The target is a bacterial NUDIX family NTP pyrophosphohydrolase.

Target sequence: MAKKSAGILLFRKNGGQLSVLLVHPGGPFWKNKDAGAWSVPKGEIMEDEDPLERARTEFSEETGQEITGNYIPLAAVTQKGGKKVYCWAVEGNLEASKLSSNTIQIQWPPRSGKMMEIPEVDRWEWFSPEEARIKINPAQVAFIDELEELMNKS

Starting binder: MSLLDFLEDQIDLLGYYMEELAAKIKAQKKNPKSKEEEEELEEDEEDYELTEEAYEMVKEKLQ

Structure prediction before any mutation:
Amino acid sequence: MAKKSAGILLFRKNGGQLSVLLVHPGGPFWKNKDAGAWSVPKGEIMEDEDPLERARTEFSEETGQEITGNYIPLAAVTQKGGKKVYCWAVEGNLEASKLSSNTIQIQWPPRSGKMMEIPEVDRWEWFSPEEARIKINPAQVAFIDELEELMNKS
Amino acid sequence: MSLLDFLEDQIDLLGYYMEELAAKIKAQKKNPKSKEEEEELEEDEEDYELTEEAYEMVKEKLQ
Repeated sequence: MAKKSAGILLFRKNGGQLSVLLVHPGGPFWKNKDAGAWSVPKGEIMEDEDPLERARTEFSEETGQEITGNYIPLAAVTQKGGKKVYCWAVEGNLEASKLSSNTIQIQWPPRSGKMMEIPEVDRWEWFSPEEARIKINPAQVAFIDELEELMNKS
Repeated sequence: MSLLDFLEDQIDLLGYYMEELAAKIKAQKKNPKSKEEEEELEEDEEDYELTEEAYEMVKEKLQ
């Protein structure tokens, strides 16, 4: 099926220090996993859909907030499973107290027949570029590198 | 959304975590162990088995 997602790398500069917003997947499987588990907020692009508009929609669904501004396209990456991820960087800020996520139903433990409701995203955090490289999905590290290079030229 | 669908979106993370856990377990087995460290190793081995099962489930679906 379609193996394309679109996401947003939200960044901010406080006192000249760059940080980026990442999200952590919810549920019992990921609860105790940290390094490499974080991602830009992203979602699957539907047929005939504008990738940027999908990215903005998913960002709003996963954070409860919208960001206006100049969206800068980043080079797409391919994750190990073959999924291609398009990403845009945008400068903005978020109020942590207003963050929210949609929920989903999963079967847990695997093959148990037991259903539970989990949030799709259970944590949101601002990271420095150095921290983000440790936290983010390894295939997405390139987004951090490209953003930092762009910001160092300004 | 099923557990399989949720995990499919994250298959590269499953692979990443198996590699990290394997390396951690290997290091844990090299050192003298307290009772707390033996319990951690046991938990990590169980976590590795669960992660491997999840990875194989997704891998089978993608084939």

All structures here are models, and every effect on binding is predicted from them rather than measured.

## Candidate 1: position 4

Mutating binder leucine 4 to glutamate is expected to help. The leucine has no stable contact, whereas glutamate forms a salt bridge with target Lys3. The pose also shifts: binder Asp5 reaches target Glu44, and binder Leu3 leaves target Ile106 and Trp108. The benefit may therefore extend beyond the charge pair. This becomes the baseline.

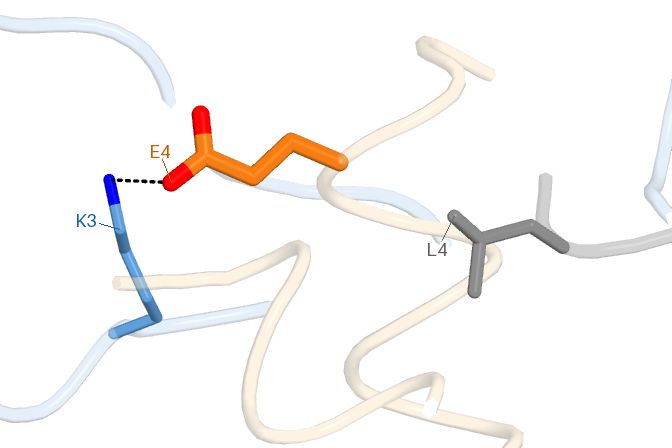
Leucine 4 to glutamate near target Lys3, with the old binder laid onto the new pose (old side chain gray, new orange, target blue). These views use one predicted model apiece and draw its polar contacts as dashes; some don't hold up in repeat predictions, and the text doesn't count them.

## Candidate 2: positions 12, 15 and 17

Changing aspartate 12 to serine, glycine 15 to tryptophan and tyrosine 17 to asparagine is expected to hurt, and gives no reliable pose. In the baseline, Asp12 hydrogen-bonds to target Asn137 and the backbone of Lys80 and Gly81, while binder Tyr17 rests against target Phe29 and Lys33. Shorter replacements may not reach these partners, and tryptophan could crowd target Lys80.

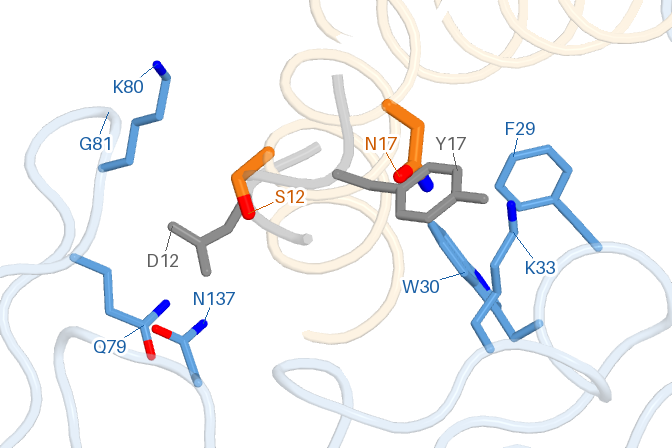
Aspartate 12 to serine and tyrosine 17 to asparagine, with target Phe29, Lys33, Lys80 and Asn137.

## Candidate 3: position 16

Tyrosine 16 to tryptophan is expected to make little difference. The larger ring keeps target Pro138 and trades Lys80 for Gly36, suggesting room for either aromatic. The baseline keeps tyrosine.

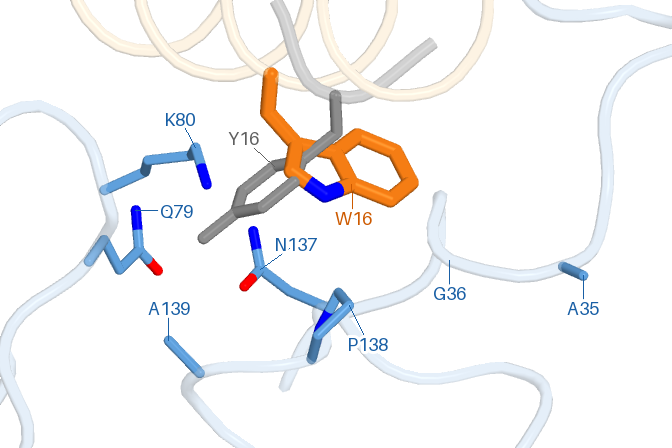
Tyrosine 16 to tryptophan, with target Gly36, Lys80 and Pro138.

## Candidate 4: positions 3, 12 and 13

Together, leucine 3 to phenylalanine, aspartate 12 to serine and leucine 13 to valine are expected to hurt badly. No dependable pose emerges. Binder Leu3 only grazes the target, but Leu13 sits against target Trp30 and Ala37, where valine could leave a gap. Asp12's hydrogen bonds are again at risk.

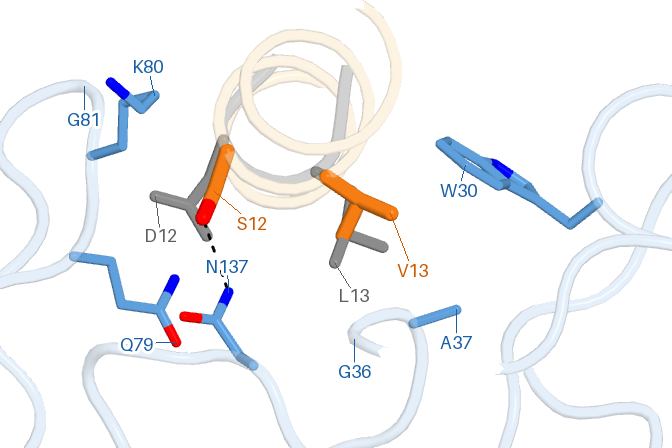
Aspartate 12 to serine and leucine 13 to valine, with target Trp30, Ala37, Lys80 and Asn137.

## Candidate 5: positions 13, 47 and 53

Leucine 13 to methionine, aspartate 47 to arginine and glutamate 53 to tyrosine are expected to hurt greatly, leaving the pose uncertain. Methionine may fit target Trp30 and Ala37 less well, arginine puts positive charge near target Lys33, and tyrosine adds bulk by target Pro110. Their effects cannot be separated.

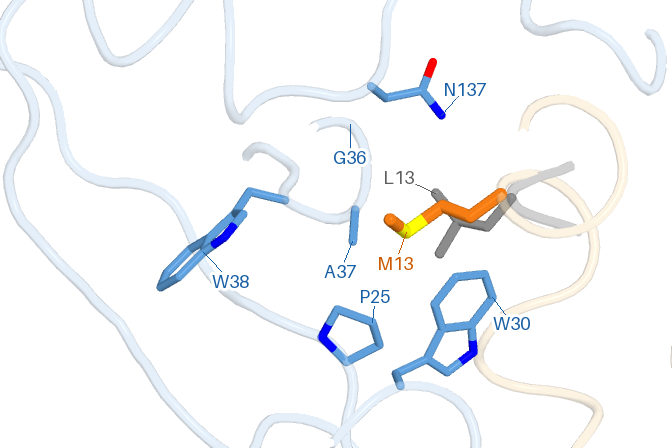
Leucine 13 to methionine, laid onto the earlier design's pose, with target Pro25, Trp30 and Ala37.

## Candidate 6: positions 8, 19 and 53

This candidate takes glutamate 8 to valine, glutamate 19 to lysine and glutamate 53 to phenylalanine, and is expected to hurt severely. The model finds no convincing placement. The glutamates touch target Lys3, Lys80 and Pro110, respectively. Replacing the Lys80 salt bridge with like charges is one plausible cause.

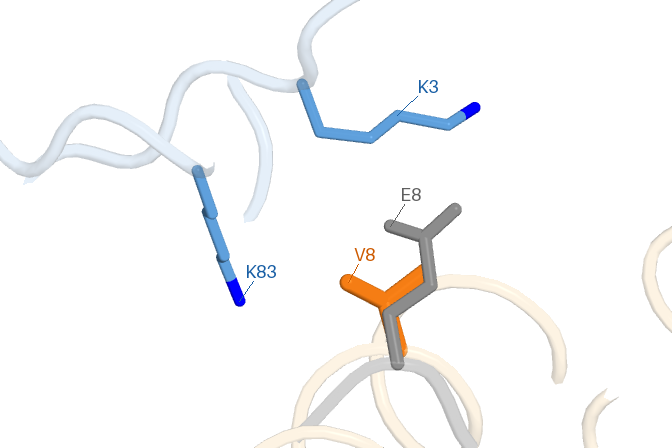
Glutamate 8 to valine, with target Lys3 and Lys83.

## Candidate 7: position 1

Methionine 1 to tryptophan is expected to hurt. The terminal methionine only brushes the target, while tryptophan lies against target Glu120 and makes a backbone hydrogen bond to Glu58. Binder Asp5 loses its hydrogen bond to target Glu44, but other polar contacts form, so the contacts do not clearly explain the setback.

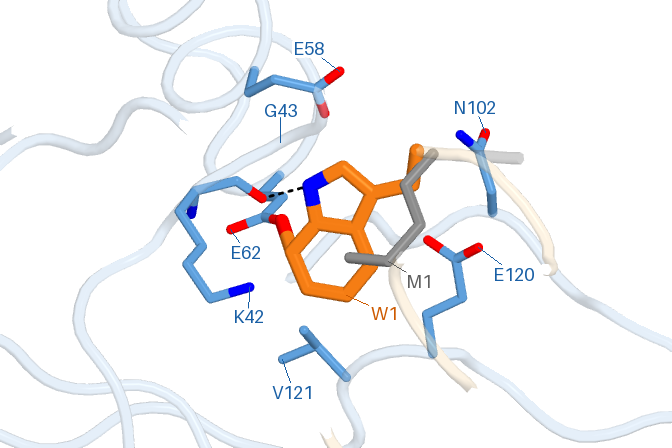
Methionine 1 to tryptophan, with target Lys42, Glu58 and Glu120.

## Candidate 8: positions 5 and 51

Pairing aspartate 5 to alanine with threonine 51 to alanine is expected to help. Asp5 forms a salt bridge with target Lys83 but also sits close to the negative target Glu44. Alanine gives up that bridge and a hydrogen bond to Glu44's backbone, yet stays packed there without repulsion, perhaps a worthwhile trade. Binder Ala51 touches target Phe29 as threonine does. Both mutations join the baseline, with neither tested alone.

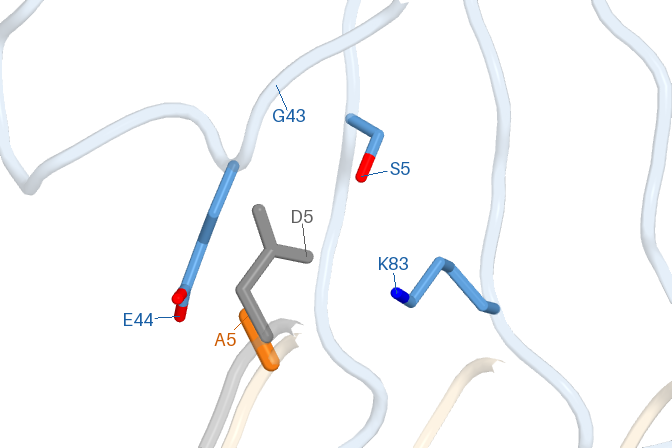
Aspartate 5 to alanine, with target Glu44 and Lys83.

## Candidate 9: positions 8, 50 and 53

Glutamate 8 to glutamine, leucine 50 to glutamine and glutamate 53 to tryptophan are expected to hurt substantially, and yield no trustworthy pose. Binder Leu50 nestles against target Phe29, Trp108 and Pro110, a nonpolar patch likely to suit an amide poorly. Tryptophan may also crowd Pro110. Neutralizing binder Glu8 could ease repulsion from target Glu44, but any benefit is masked.

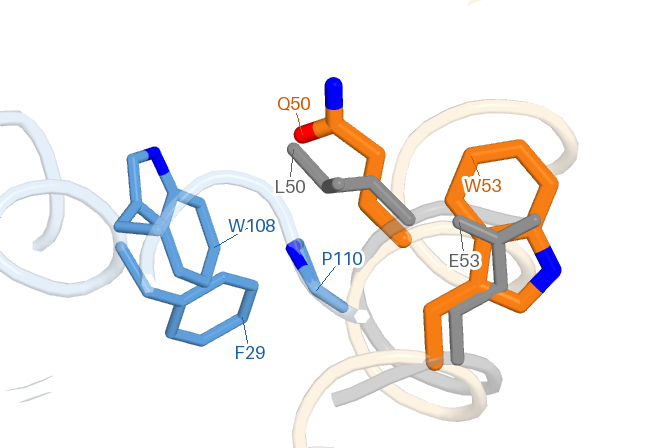
Leucine 50 to glutamine and glutamate 53 to tryptophan, with target Phe29, Trp108 and Pro110.

## Candidate 10: position 17

On its own, tyrosine 17 to valine is expected to hurt badly. The tyrosine ring spans target Phe29, Trp30 and Lys33, and without it the pose becomes unreliable. Valine is hydrophobic but probably too short to cover this surface.

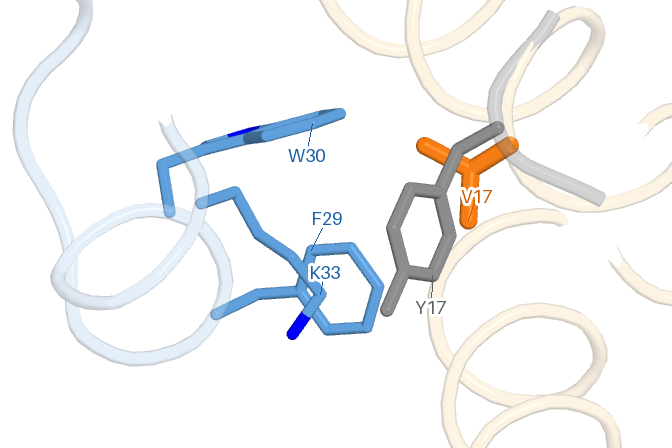
Tyrosine 17 to valine, with target Phe29, Trp30 and Lys33.

## Candidate 11: position 9

Aspartate 9 to alanine is expected to hurt severely. The aspartate forms salt bridges with target Lys42 and Lys83, which alanine cannot replace, and no credible pose remains. This single mutation points to the charge pairing as an anchor.

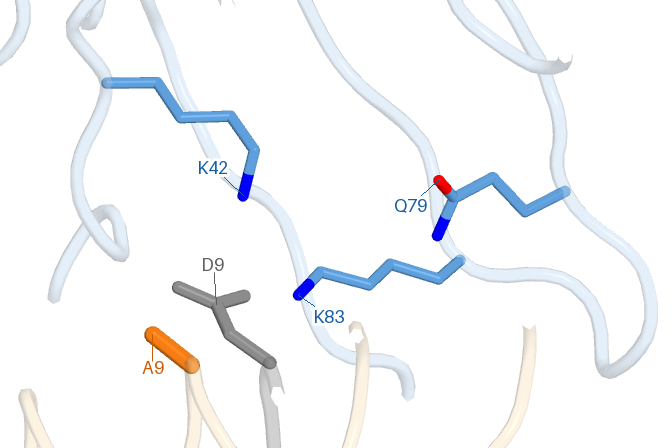
Aspartate 9 to alanine, with target Lys42, Gln79 and Lys83.

## Candidate 12: positions 6, 54 and 55

The combination of phenylalanine 6 to tryptophan, alanine 54 to leucine and tyrosine 55 to arginine is expected to help. Tryptophan keeps target Ile104, Ile118 and Glu120 and adds Ile106. Leucine settles against target Phe29 and Trp108, where alanine makes little contact. Position 55 has no lasting partner either way. Fuller nonpolar packing may outweigh binder Asp12's lost hydrogen bonds to target Lys80 and Asn137. All three mutations enter the baseline.

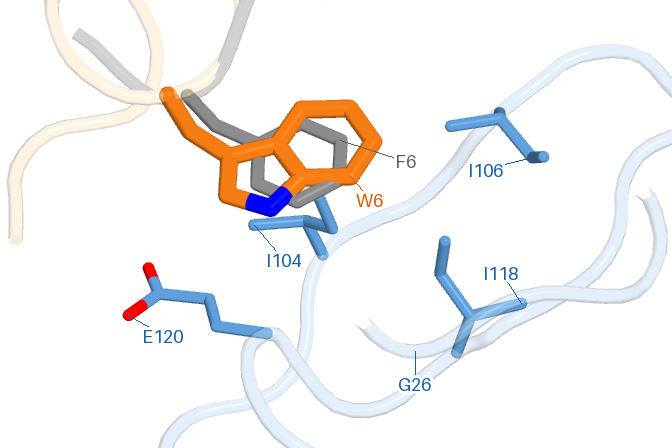
Phenylalanine 6 to tryptophan, with target Ile104, Ile106, Ile118 and Glu120.

## Candidate 13: positions 2, 17 and 49

Serine 2 to threonine, tyrosine 17 to phenylalanine and glutamate 49 to proline are expected to hurt. Phenylalanine preserves the packing against target Phe29, Trp30 and Lys33, but threonine loses serine's hydrogen bond to target Glu44. Binder Tyr16 also loses one to the target Lys80 backbone. Proline, though not in contact, could distort the binder's second helix, so the missing tyrosine hydroxyl need not be responsible.

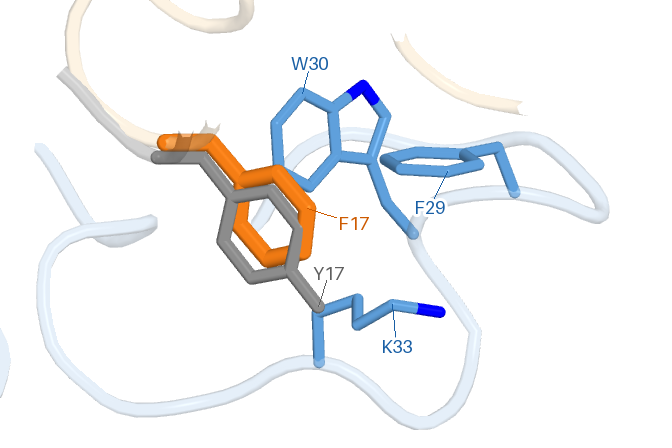
Tyrosine 17 to phenylalanine, with target Phe29, Trp30 and Lys33.

## Candidate 14: positions 9 and 54

Mutating aspartate 9 to glutamate and leucine 54 to asparagine is expected to hurt greatly. Glutamate retains the bridges to target Lys42 and Lys83 and adds a hydrogen bond to Gln79. Asparagine loses target Phe29 and places a polar group against Trp108 and Pro110. That seems the likelier cause, although the longer acid may contribute, as several hydrogen bonds from the first helix disappear.

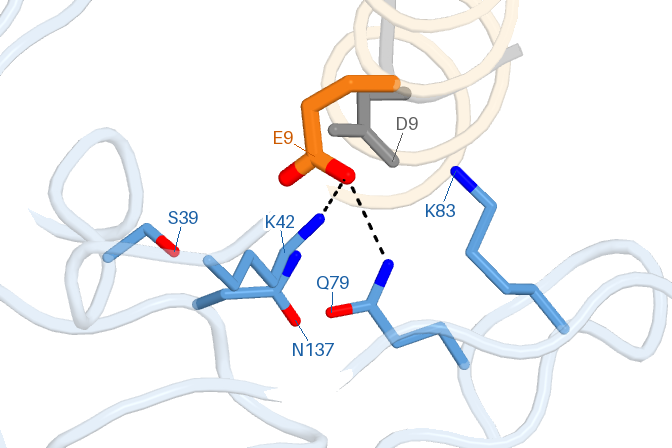
Aspartate 9 to glutamate, with target Lys42, Gln79 and Lys83.

## Candidate 15: positions 14, 15 and 53

Leucine 14 to phenylalanine, glycine 15 to glutamine and glutamate 53 to aspartate are expected to hurt heavily. Phenylalanine still meets target Phe29 and Trp30, and position 15 still only skims target Lys80. The shorter aspartate largely withdraws from target Pro110 and Arg111, and binder Tyr16 loses its hydrogen bond to Lys80. These modest changes do not fully explain so large an effect.

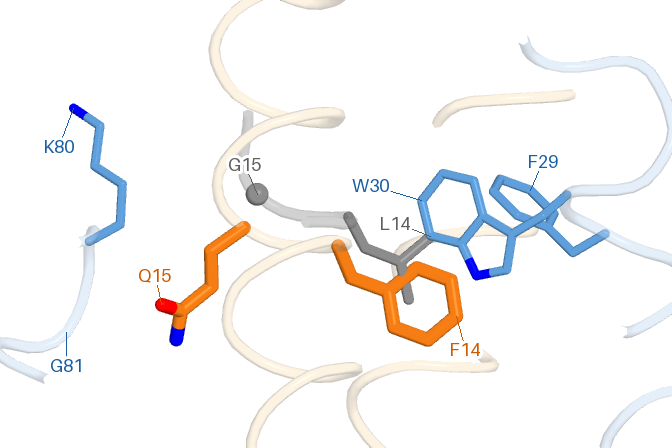
Leucine 14 to phenylalanine and glycine 15 to glutamine, with target Phe29, Trp30, Lys80 and Gly81.

## Candidate 16: position 36

Glutamate 36 to alanine is expected to be roughly neutral. Neither side chain engages the target from this spot in the second helix, and the baseline stays as it is.

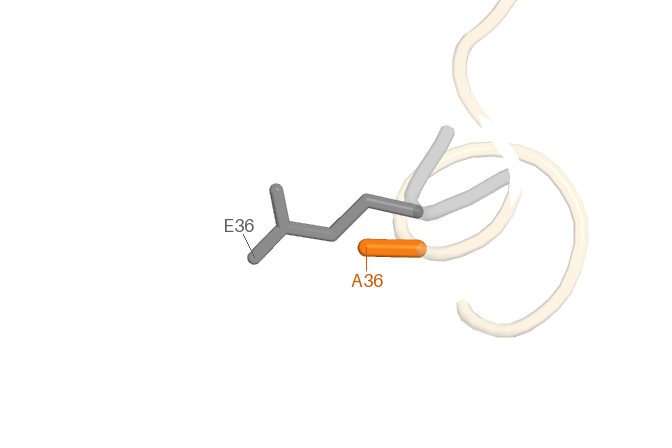
Glutamate 36 to alanine, with no target residue near enough to draw.

## Candidate 17: positions 3, 28 and 58

Leucine 3 to methionine, glutamine 28 to leucine and valine 58 to tyrosine are expected to help. Methionine rests on target Ile104 as leucine does, and the other two positions have no persistent contact. Binder Met57 gains target Arg111, while binder Trp6 loses target Ile118 and Glu120. The contacts offer no clear reason for the gain, but all three mutations are kept.

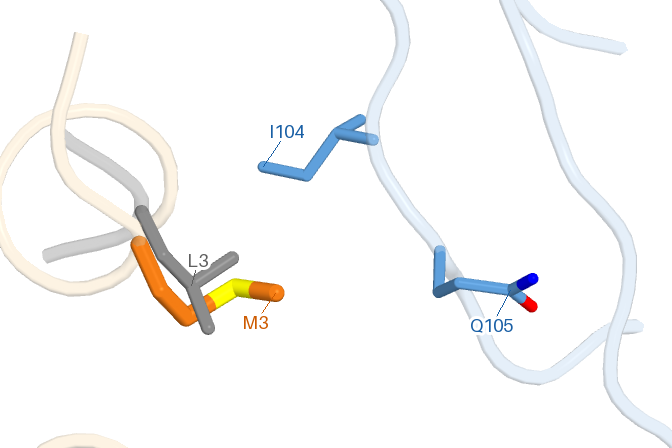
Leucine 3 to methionine, with target Ile104 and Gln105.

## The resulting design

Candidate 17 is the best overall, with a confidently modeled interface and far better predicted binding than the starting design. It carries the mutations of candidates 1, 8, 12 and 17.

Final binder: MSMEAWLEDQIDLLGYYMEELAAKIKALKKNPKSKEEEEELEEDEEDYELAEELREMYKEKLQ

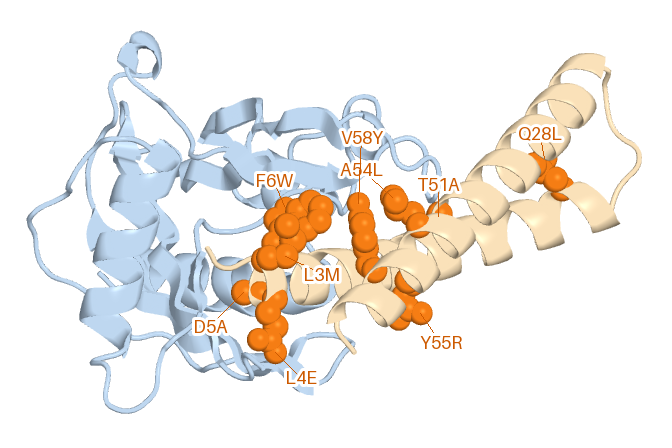
The whole final complex, with the target pale blue, the binder pale orange and side chains that differ from the start as orange spheres.

## What this target wants

The predictions favor nonpolar cover for target Phe29 and Trp30, supplied by leucines at binder positions 13 and 14 and a ring at 17. Leucines at 50 and 54 extend this cover to target Trp108 and Pro110. Binder Met3 and Trp6 meet the patch around target Ile104, and either tyrosine or tryptophan at 16 suits target Pro138.

Around this packing, the models favor acids facing the target's basic residues, above all binder Asp9 between Lys42 and Lys83. Binder Asp12 and Glu19 lie against target Lys80, binder Asp47 pairs with target Lys33, and binder Glu53 and Glu60 meet target Arg111. Near target Glu44, a small neutral residue at binder position 5 appears preferable.

The clearest things to avoid, each tested alone, are removing the charge at 9, shrinking the ring at 17 to valine and, less severely, putting tryptophan at 1. Combined mutations also argue, less directly, against polar residues at 50 or 54, positive charges at 19 or 47, and replacing Asp12, Leu13 or Glu53.